The target was phosphomannomutase from Campylobacterales.

Target sequence: MKRIIIEDKIFELSQIKQLYPAVEVFTGINDEVTQISLEWMDMESKGRVEVKRYAIFIVFKDDAKISFYYESREKLNIALKNIILK

Starting nanobody, numbered sequentially along the chain: QVQLVESGGGLVQAGGSLRLSCAASGLTSSIYSMAWFRRAPGKEREFVAAIRWSDGSTYYADSVKGRFTISRDHAKNTVSLQMNSLRPEDTAVYYCAAHRKLYSGRPSFGPPTTYWGQGTRVTVSA

A model of the two together, with the target as the first chain:
């Protein structure tokens, strides 16, 4: 039985459908927000991307969702480094 | 299935112009942004220009500012790159890229994904 520890919370790896980082950004239409990949954000880091927040998303096999939000890329990167797989 | 098809590449003399086009097909969801990248022989792929799909906001690499213009045809899911005052160092394979828009008020259908075209060659002769 493998478990994953994120932000001091323990999850059963077998119950996770998806686990991924993302950046929430404003699309430029009113207050509309979308998710973009870290790779796309890095390519547009010199552009005019208005970041709302950084995140780690977990989607479970029953479609339940958990989100961890971060105010900066550095804090997201630290959180990713601290993920423990047992 | 999403497909990006580039066109408009070719051979041109320095100082000349070319217009590249990229049509996106198979997108059942909206586009967040489309962009152009290029890869010169022996070099890594580098960013050229991007356009935000919602409002047409643009961003350019410093090396192409003032010479290249990215634009969109929102209705046709098509992005174009007008390349003026071309230089031999602009010689490269040009790639179209697109990033999907995932509405925050709807369930995610998966991680954010970038789609890439196969590229179109531009050769600028001295």
């Amino acid at each position: 039985m493998k478990r994953i520890i994120i932000e001091d919370k323990i999850f059963e790896l077998s119950q996770i459908k998806q686990l991924y980082p993302a950046v929430e950004v404003f699309t430029g239409i009113n207050d509309e927000v979308t998710q973009i990949s870290l790779e796309w954000m890095d390519m547009e880091s010199k552009g005019r991307v208005e970041v709302k927040r950084y995140a780690i998303f977990i989607v479970f096999k029953d479609d339940a969702k958990i989100s961890f939000y971060y105010e900066s890329r550095e804090k997201l990167n630290i959180a990713l480094k601290n993920i423990i797989l047992k | 299935q999403v497909q990006l098809v580039e066109s408009g590449g070719g051979l041109v003399q320095a100082g000349g112009s070319l217009r590249l086009s990229c049509a996106a097909s198979g997108l059942t969801s909206s586009i967040y942004s489309m962009a152009w990248f290029r890869r010169a022989p022996g070099k890594e792929r580098e960013f050229v220009a991007a356009i935000r799909w919602s409002d047409g906001s643009t961003y350019y690499a410093d090396s192409v500012k003032g010479r290249f213009t990215i634009s969109r045809d929102h209705a046709k899911n098509t992005v174009s790159l007008q390349m003026n005052s071309l230089r031999p160092e602009d010689t490269a394979v040009y790639y179209c890229a697109a990033h999907r828009k995932l509405y925050s008020g709807r369930p995610s259908f998966g991680p954010p994904t970038t789609y890439w075209g196969q590229g179109t060659r531009v050769t600028v002769s001295a």

All structures and outcomes here were predicted by computation, and none was measured experimentally.

## Design 1: Ala35Gly/Arg52Tyr

In the starting binder, Ala35 of CDR1 lay against target Trp40, and Arg52 of CDR2 hydrogen-bonded to the backbone of target Arg48. The predicted effect of replacing both was strongly unfavorable. No reliable pose emerged. Either lost contact could have been responsible, and the starting sequence remained the working design.

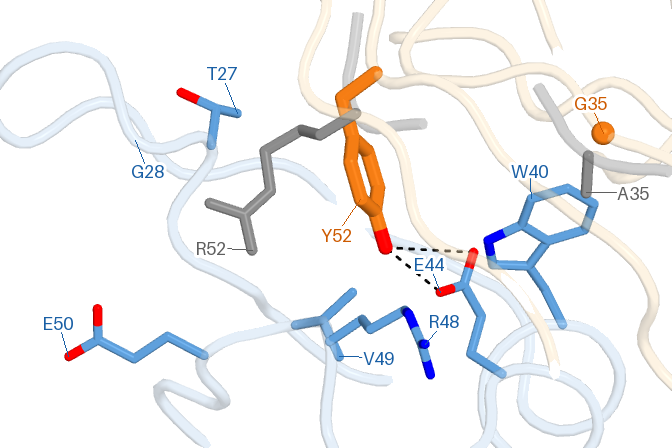
Ala35Gly and Arg52Tyr near target Trp40, Glu44 and Arg48, with old side chains gray, new ones orange and target residues blue. These views use one predicted model apiece and draw its polar contacts as dashes; some don't hold up in repeat predictions, and the text doesn't count them.

## Design 2: Pro112Tyr

Pro112 of CDR3 nestled among target Tyr20, Ala22, Gln35, Ile36 and Ser37. With tyrosine there, predicted binding moved sharply downward. The binder could not be placed with confidence, perhaps because this site suited a compact side chain better than a large aromatic one.

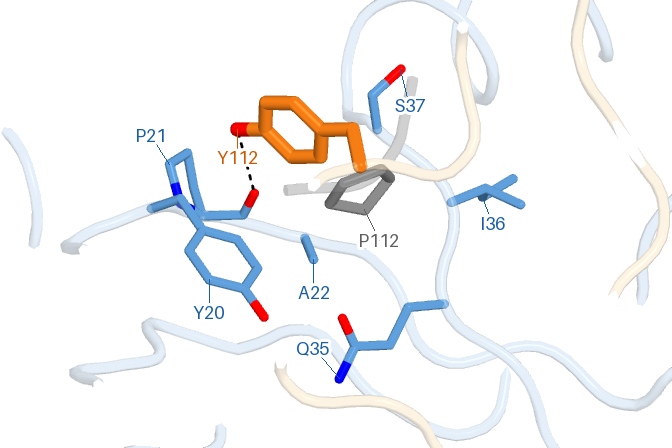
Pro112Tyr beside target Tyr20, Ala22 and Gln35 to Ser37.

## Design 3: Pro112Ser

The same proline, between target Tyr20 and the Gln35 to Ser37 stretch, became serine. The computed change in binding was a large decrease. The pose was again uncertain. Small size was apparently insufficient, and proline's nonpolar surface or its restraint on the loop probably mattered too.

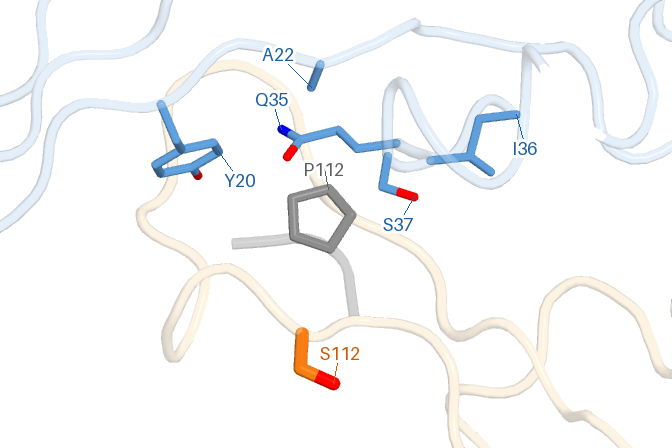
Pro112Ser laid onto the earlier pose, with target Tyr20, Gln35 and Ile36.

## Design 4: His99Met

His99 of CDR3 touched target Ile36 and Trp40 and hydrogen-bonded to the backbone of target Ser37. With methionine, the modelled interface was far worse than that of the working design. No dependable contacts could be assigned. Methionine offers packing but is a poor hydrogen-bond partner, which suggested that the site needed a polar group.

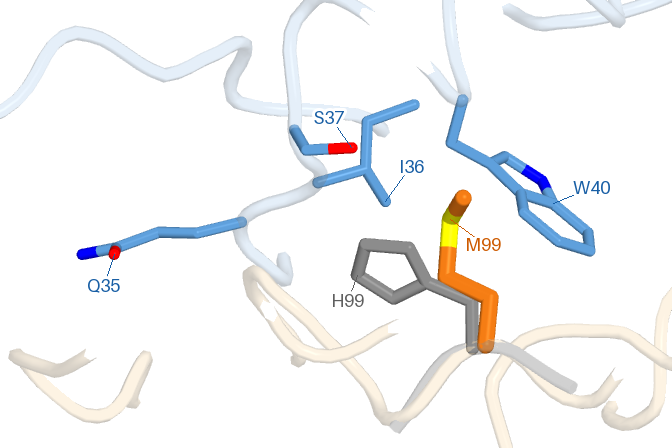
His99Met laid onto the earlier pose, with target Ile36, Ser37 and Trp40.

## Design 5: Ser54Gly/His99Pro

Ser54 of CDR2 bonded to the backbone of target Thr27 and touched Ile29, while binder His99 bonded to target Ser37. With both substitutions, predicted affinity fell steeply. No convincing complex formed. Neither replacement could make a side-chain hydrogen bond, and proline may also have distorted CDR3.

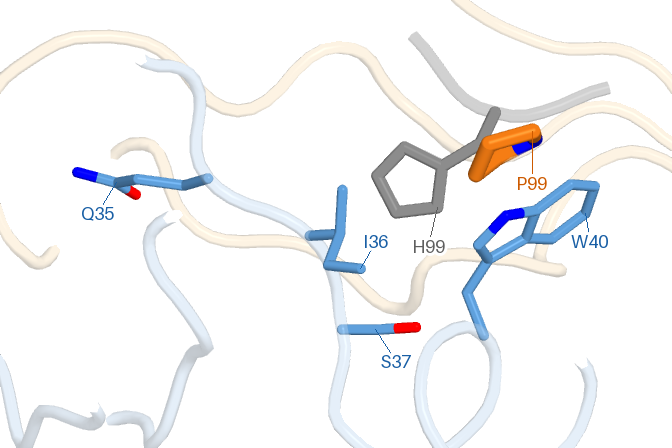
His99Pro superimposed on the earlier pose, near target Ser37 and Trp40.

## Design 6: Thr58Tyr/Phe109Asp

Thr58 of CDR2 had no consistent target contact, and Phe109 of CDR3 only grazed target Gln18. The predicted effect on binding was favorable, and this became the working design. Neither new residue engaged the target steadily, and binder Tyr103 lost its packing against target Glu32. The contacts did not explain the gain.

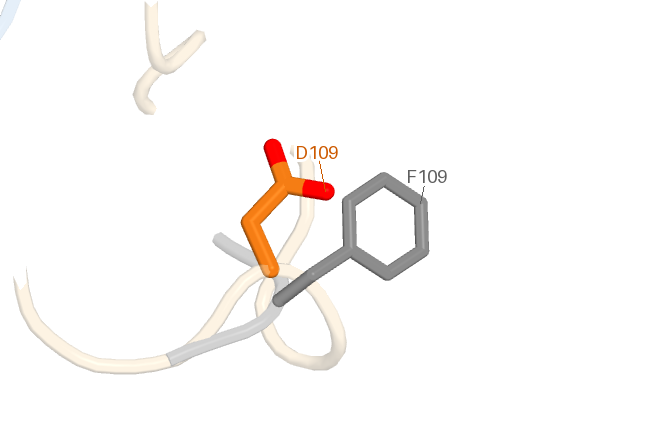
Phe109Asp, with no target residue close enough to be drawn.

## Design 7: Tyr103Asn/Pro111Phe/Thr114Met

In CDR3, Tyr103 brushed target Glu32, Pro111 rested on target Tyr20, and Thr114 lay against target Trp40. Predicted binding for the triple substitution went sharply downward. The model gave no trustworthy pose. Added bulk at 111 or 114 may have crowded the target's aromatic rings, though no substitution was isolated.

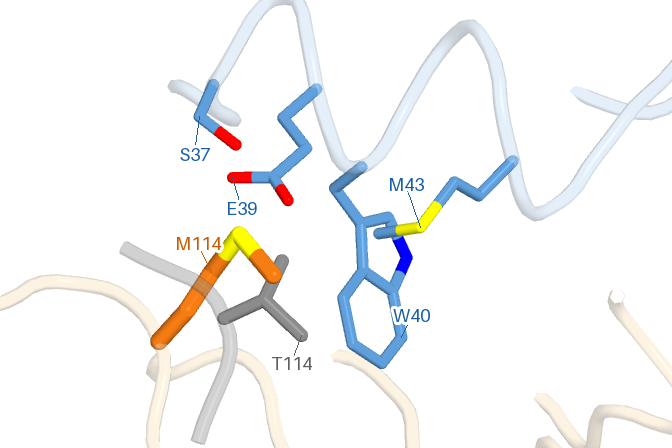
Thr114Met near target Ser37, Glu39, Trp40 and Met43.

## Design 8: Arg52Tyr/Tyr59Gln/His99Leu

Binder Arg52 now only skimmed target Thr27 and Arg48, Tyr59 of CDR2 leaned on that same Arg48, and binder His99 met target Ile36, Ser37 and Trp40. The expected change in binding was a large decrease. Placement was unreliable. Leucine, like methionine, lacked a group to replace the Ser37 hydrogen bond, although the CDR2 changes may also have contributed.

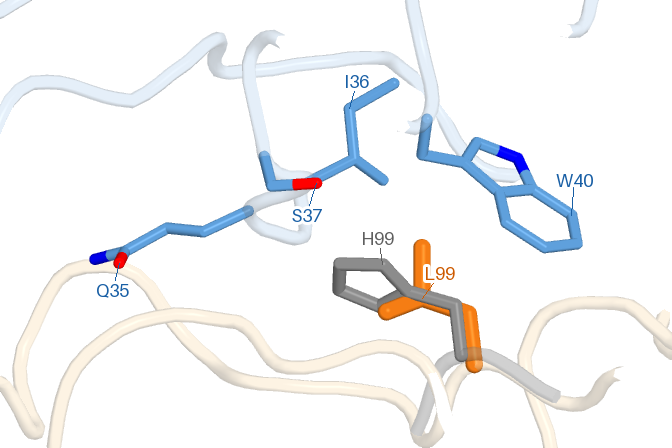
His99Leu among target Gln35, Ile36, Ser37 and Trp40.

## Design 9: Tyr59Phe/Ala97Ser/Pro107Ala

Binder Tyr59 contacted target Arg48, while in CDR3, Ala97 lay against target Trp40 and Pro107 grazed target Val59. The modelled interface came out worse than the working design's. Phe59 and Ser97 kept the same partners, and Ala107 lightly touched target Val59 and Lys65. So little changed that the cause was unclear; a hydroxyl beside Trp40 or a looser loop were possibilities.

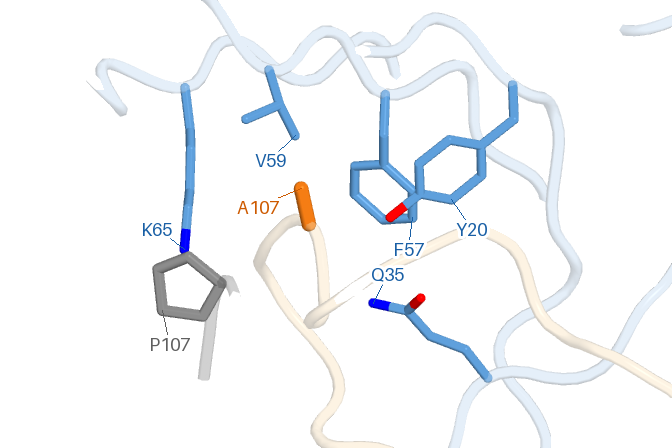
Pro107Ala near target Phe57, Val59 and Lys65, with the old binder laid onto the new pose.

## Design 10: Arg52Leu/Tyr59Trp/Gly110Ala

Binder Arg52 made glancing contact with target Thr27 and Arg48, binder Tyr59 rested on Arg48, and Gly110 of CDR3 skimmed target Gln18 and Tyr20. With these substitutions, computed affinity dropped greatly. No pose was convincing. Tryptophan may have been too large, or the loop may have needed glycine's backbone freedom.

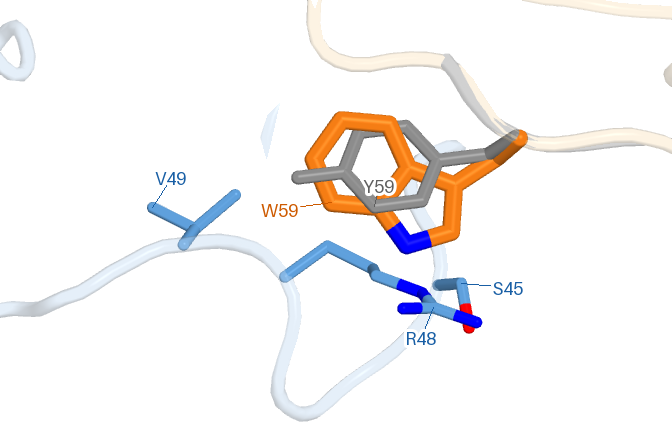
Tyr59Trp laid onto the earlier pose, with target Ser45, Arg48 and Val49.

## Design 11: Ala35Tyr/Tyr59Arg

Binder Ala35 and Tyr59 sat against target Trp40 and Arg48, respectively. The predicted effect of this pair was strongly unfavorable. The complex was left unresolved. Tyrosine plausibly filled space needed by Trp40, and arginine may have been repelled by target Lys46 and Arg48.

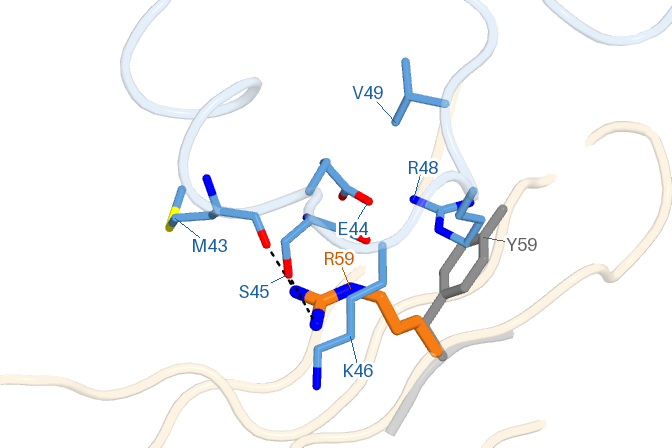
Tyr59Arg near target Glu44, Lys46 and Arg48.

## Design 12: Leu102Gln/Ser104Gln/Pro112Ile

In CDR3, the Leu102 backbone bonded to target Thr34 and Gln35, Ser104 brushed Gln35, and Pro112 occupied its site by target Tyr20. Predicted binding moved downward.

Gln102 retained the backbone bonds, while Gln104 reached target Phe57 and hydrogen-bonded to target Ser67 and Tyr69. Ile112 kept proline's partners except Ala22. Binder Tyr59 and Tyr103 gained packing with target Lys46 and Val33, but binder Pro111 and Trp116 lost theirs with target Tyr20 and Met43. Those losses may have outweighed the additions.

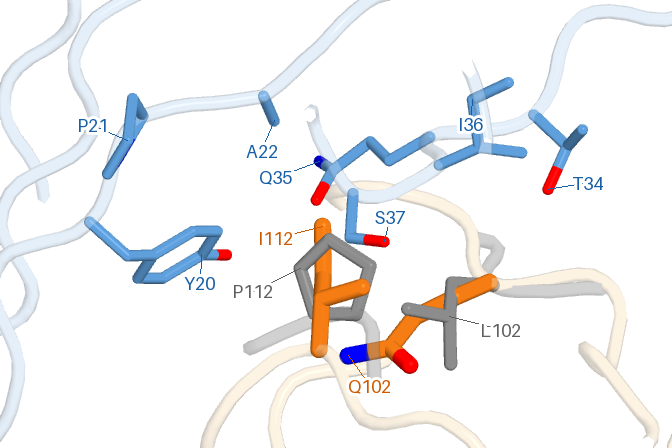
Pro112Ile and Leu102Gln with target Tyr20, Ala22 and Thr34 to Ser37.

## Design 13: Pro112Tyr

Tyrosine was tried at 112 in the working design carrying Thr58Tyr/Phe109Asp, where proline still met target Tyr20, Ala22 and Gln35 to Ser37. The computed change in binding was a large decrease. Tyr112 made no lasting target contact, and binder Trp116 lost target Met43, although binder Tyr59 gained target Lys46. The ring apparently did not fit proline's site.

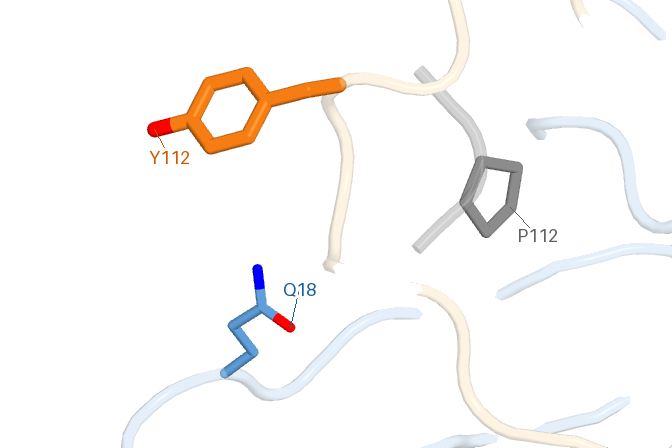
Pro112Tyr and target Gln18, with the old binder laid onto the new pose.

## Design 14: Ser54Asp/Ala97Pro/Ala98Glu

Binder Ser54 engaged target Thr27 and Ile29; in CDR3, Ala97 lay against target Trp40 and Ala98 just reached it. The modelled interface was far poorer than the working design's. No credible pose resulted. Aspartate cannot normally donate a hydrogen bond as serine does, and proline or glutamate may have disturbed the base of CDR3.

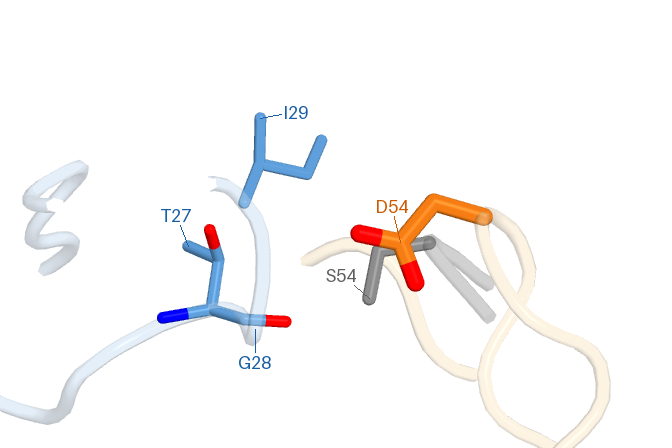
Ser54Asp superimposed on the earlier pose, beside target Thr27, Gly28 and Ile29.

## Design 15: Arg52Tyr/Tyr59Trp/Pro112Leu

Binder Arg52 grazed target Thr27 and Arg48, binder Tyr59 leaned on Arg48, and binder Pro112 sat by target Tyr20. With all three replaced, expected affinity fell steeply. The binder's position was uncertain. The result matched earlier losses on replacing Pro112, but the aromatic substitutions could have shared responsibility.

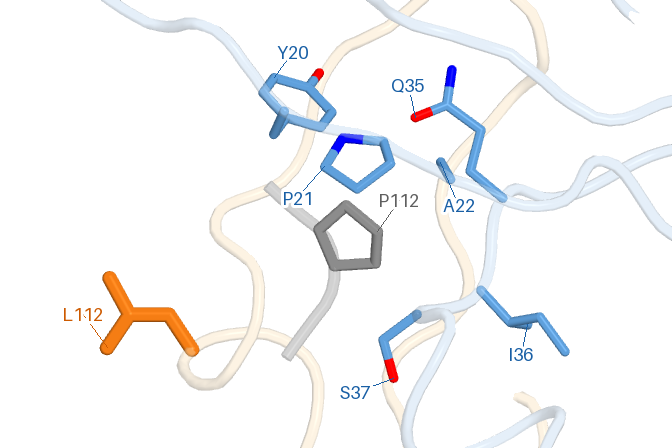
Pro112Leu laid onto the earlier pose, with target Tyr20, Ala22 and Ile36.

## Design 16: His99Glu/Lys101Ser/Ser104Tyr

In CDR3, His99 contacted target Ile36, Ser37 and Trp40, Lys101 formed a salt bridge with target Glu32 and touched target Thr34, and Ser104 skimmed target Gln35. The predicted effect on binding was favorable, and all three substitutions entered the working design.

Glu99 kept histidine's contacts and added a hydrogen bond to Ser37. Ser101 gave up the salt bridge but bonded to Thr34. Tyr104 bonded to target Glu24 and lay across Glu24, Val33 and Gln35. Binder Tyr32, Ala50 and Thr114 gained packing with target Trp40, Glu44 and Glu39, respectively, while binder Tyr32 and Pro112 lost target Thr27 and Ala22. Extra hydrogen bonds and aromatic surface probably helped, but no single substitution could be credited.

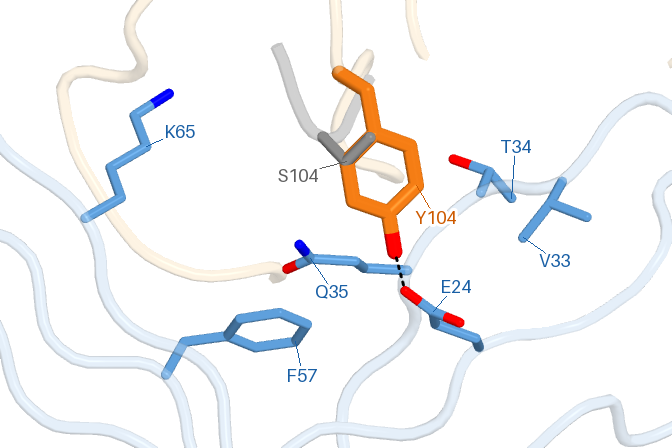
Ser104Tyr with target Glu24, Val33, Gln35, Phe57 and Lys65.

## Design 17: Leu102Ile

Binder Leu102 held target Thr34 and Gln35 through its backbone and also rested against Gln35. With isoleucine, predicted binding moved upward, and the substitution was kept. Ile102 made the same contacts. Elsewhere, binder Arg52 gained packing with target Thr27 and a bond to its backbone, and binder Tyr103 bonded to target Glu32. Isoleucine's branching near the backbone favors an extended chain, which may have steadied the pairing with the target strand.

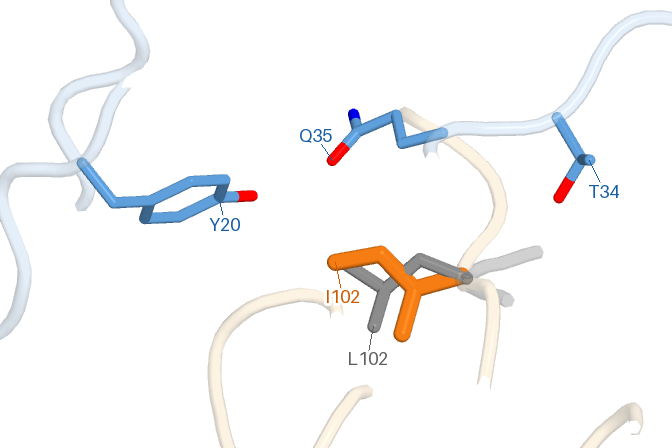
Leu102Ile beside target Tyr20, Thr34 and Gln35.

## Final design

Design 17 ranked best overall and was predicted to bind far better than the start. It carried Thr58Tyr/His99Glu/Lys101Ser/Leu102Ile/Ser104Tyr/Phe109Asp, and its interface was modelled with confidence.

Final sequence: QVQLVESGGGLVQAGGSLRLSCAASGLTSSIYSMAWFRRAPGKEREFVAAIRWSDGSYYYADSVKGRFTISRDHAKNTVSLQMNSLRPEDTAVYYCAAERSIYYGRPSDGPPTTYWGQGTRVTVSA

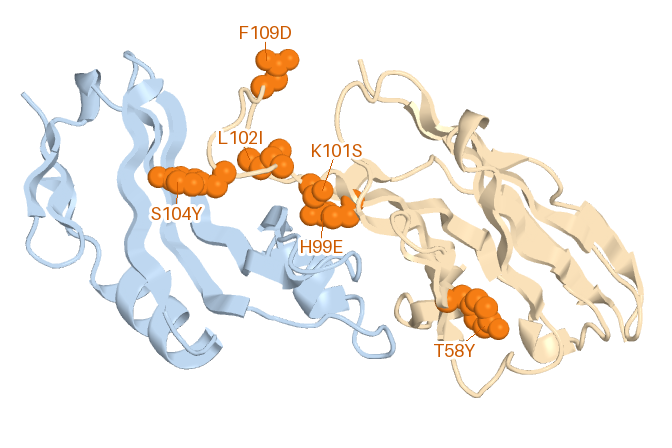
The whole final complex, with the target pale blue, the binder pale orange and side chains differing from the start as orange spheres.

## What the predictions favored

The predictions favored a CDR3 running along target Glu32 to Ser37. Binder position 99 suited a side chain able both to pack against target Ile36 and Trp40 and to hydrogen-bond to Ser37, as histidine and glutamate did. Position 102 bonded through its backbone, with isoleucine preferred over leucine. Beside it, the best design had a small polar Ser101 and tyrosines at 103 and 104, the latter finally lying against target Phe57 and Lys65. The salt bridge to target Glu32 was dispensable in that combination.

Binder Pro111 and Pro112 covered target Tyr20, and every design replacing Pro112 ranked lower. Small binder residues, Ser33, Ala35, Ala97 and Thr114, surrounded target Trp40, while framework Phe37 and Trp116 met target Met43. In CDR2, Arg52 and Ser54 supplied hydrogen bonds to the backbone of target Thr27.

The clearest substitutions to avoid were tyrosine or serine at 112 and methionine at 99. Added bulk around target Trp40 and replacements of binder Arg52, Ser54 or Tyr59 were also disfavored, though these were only tried alongside other changes.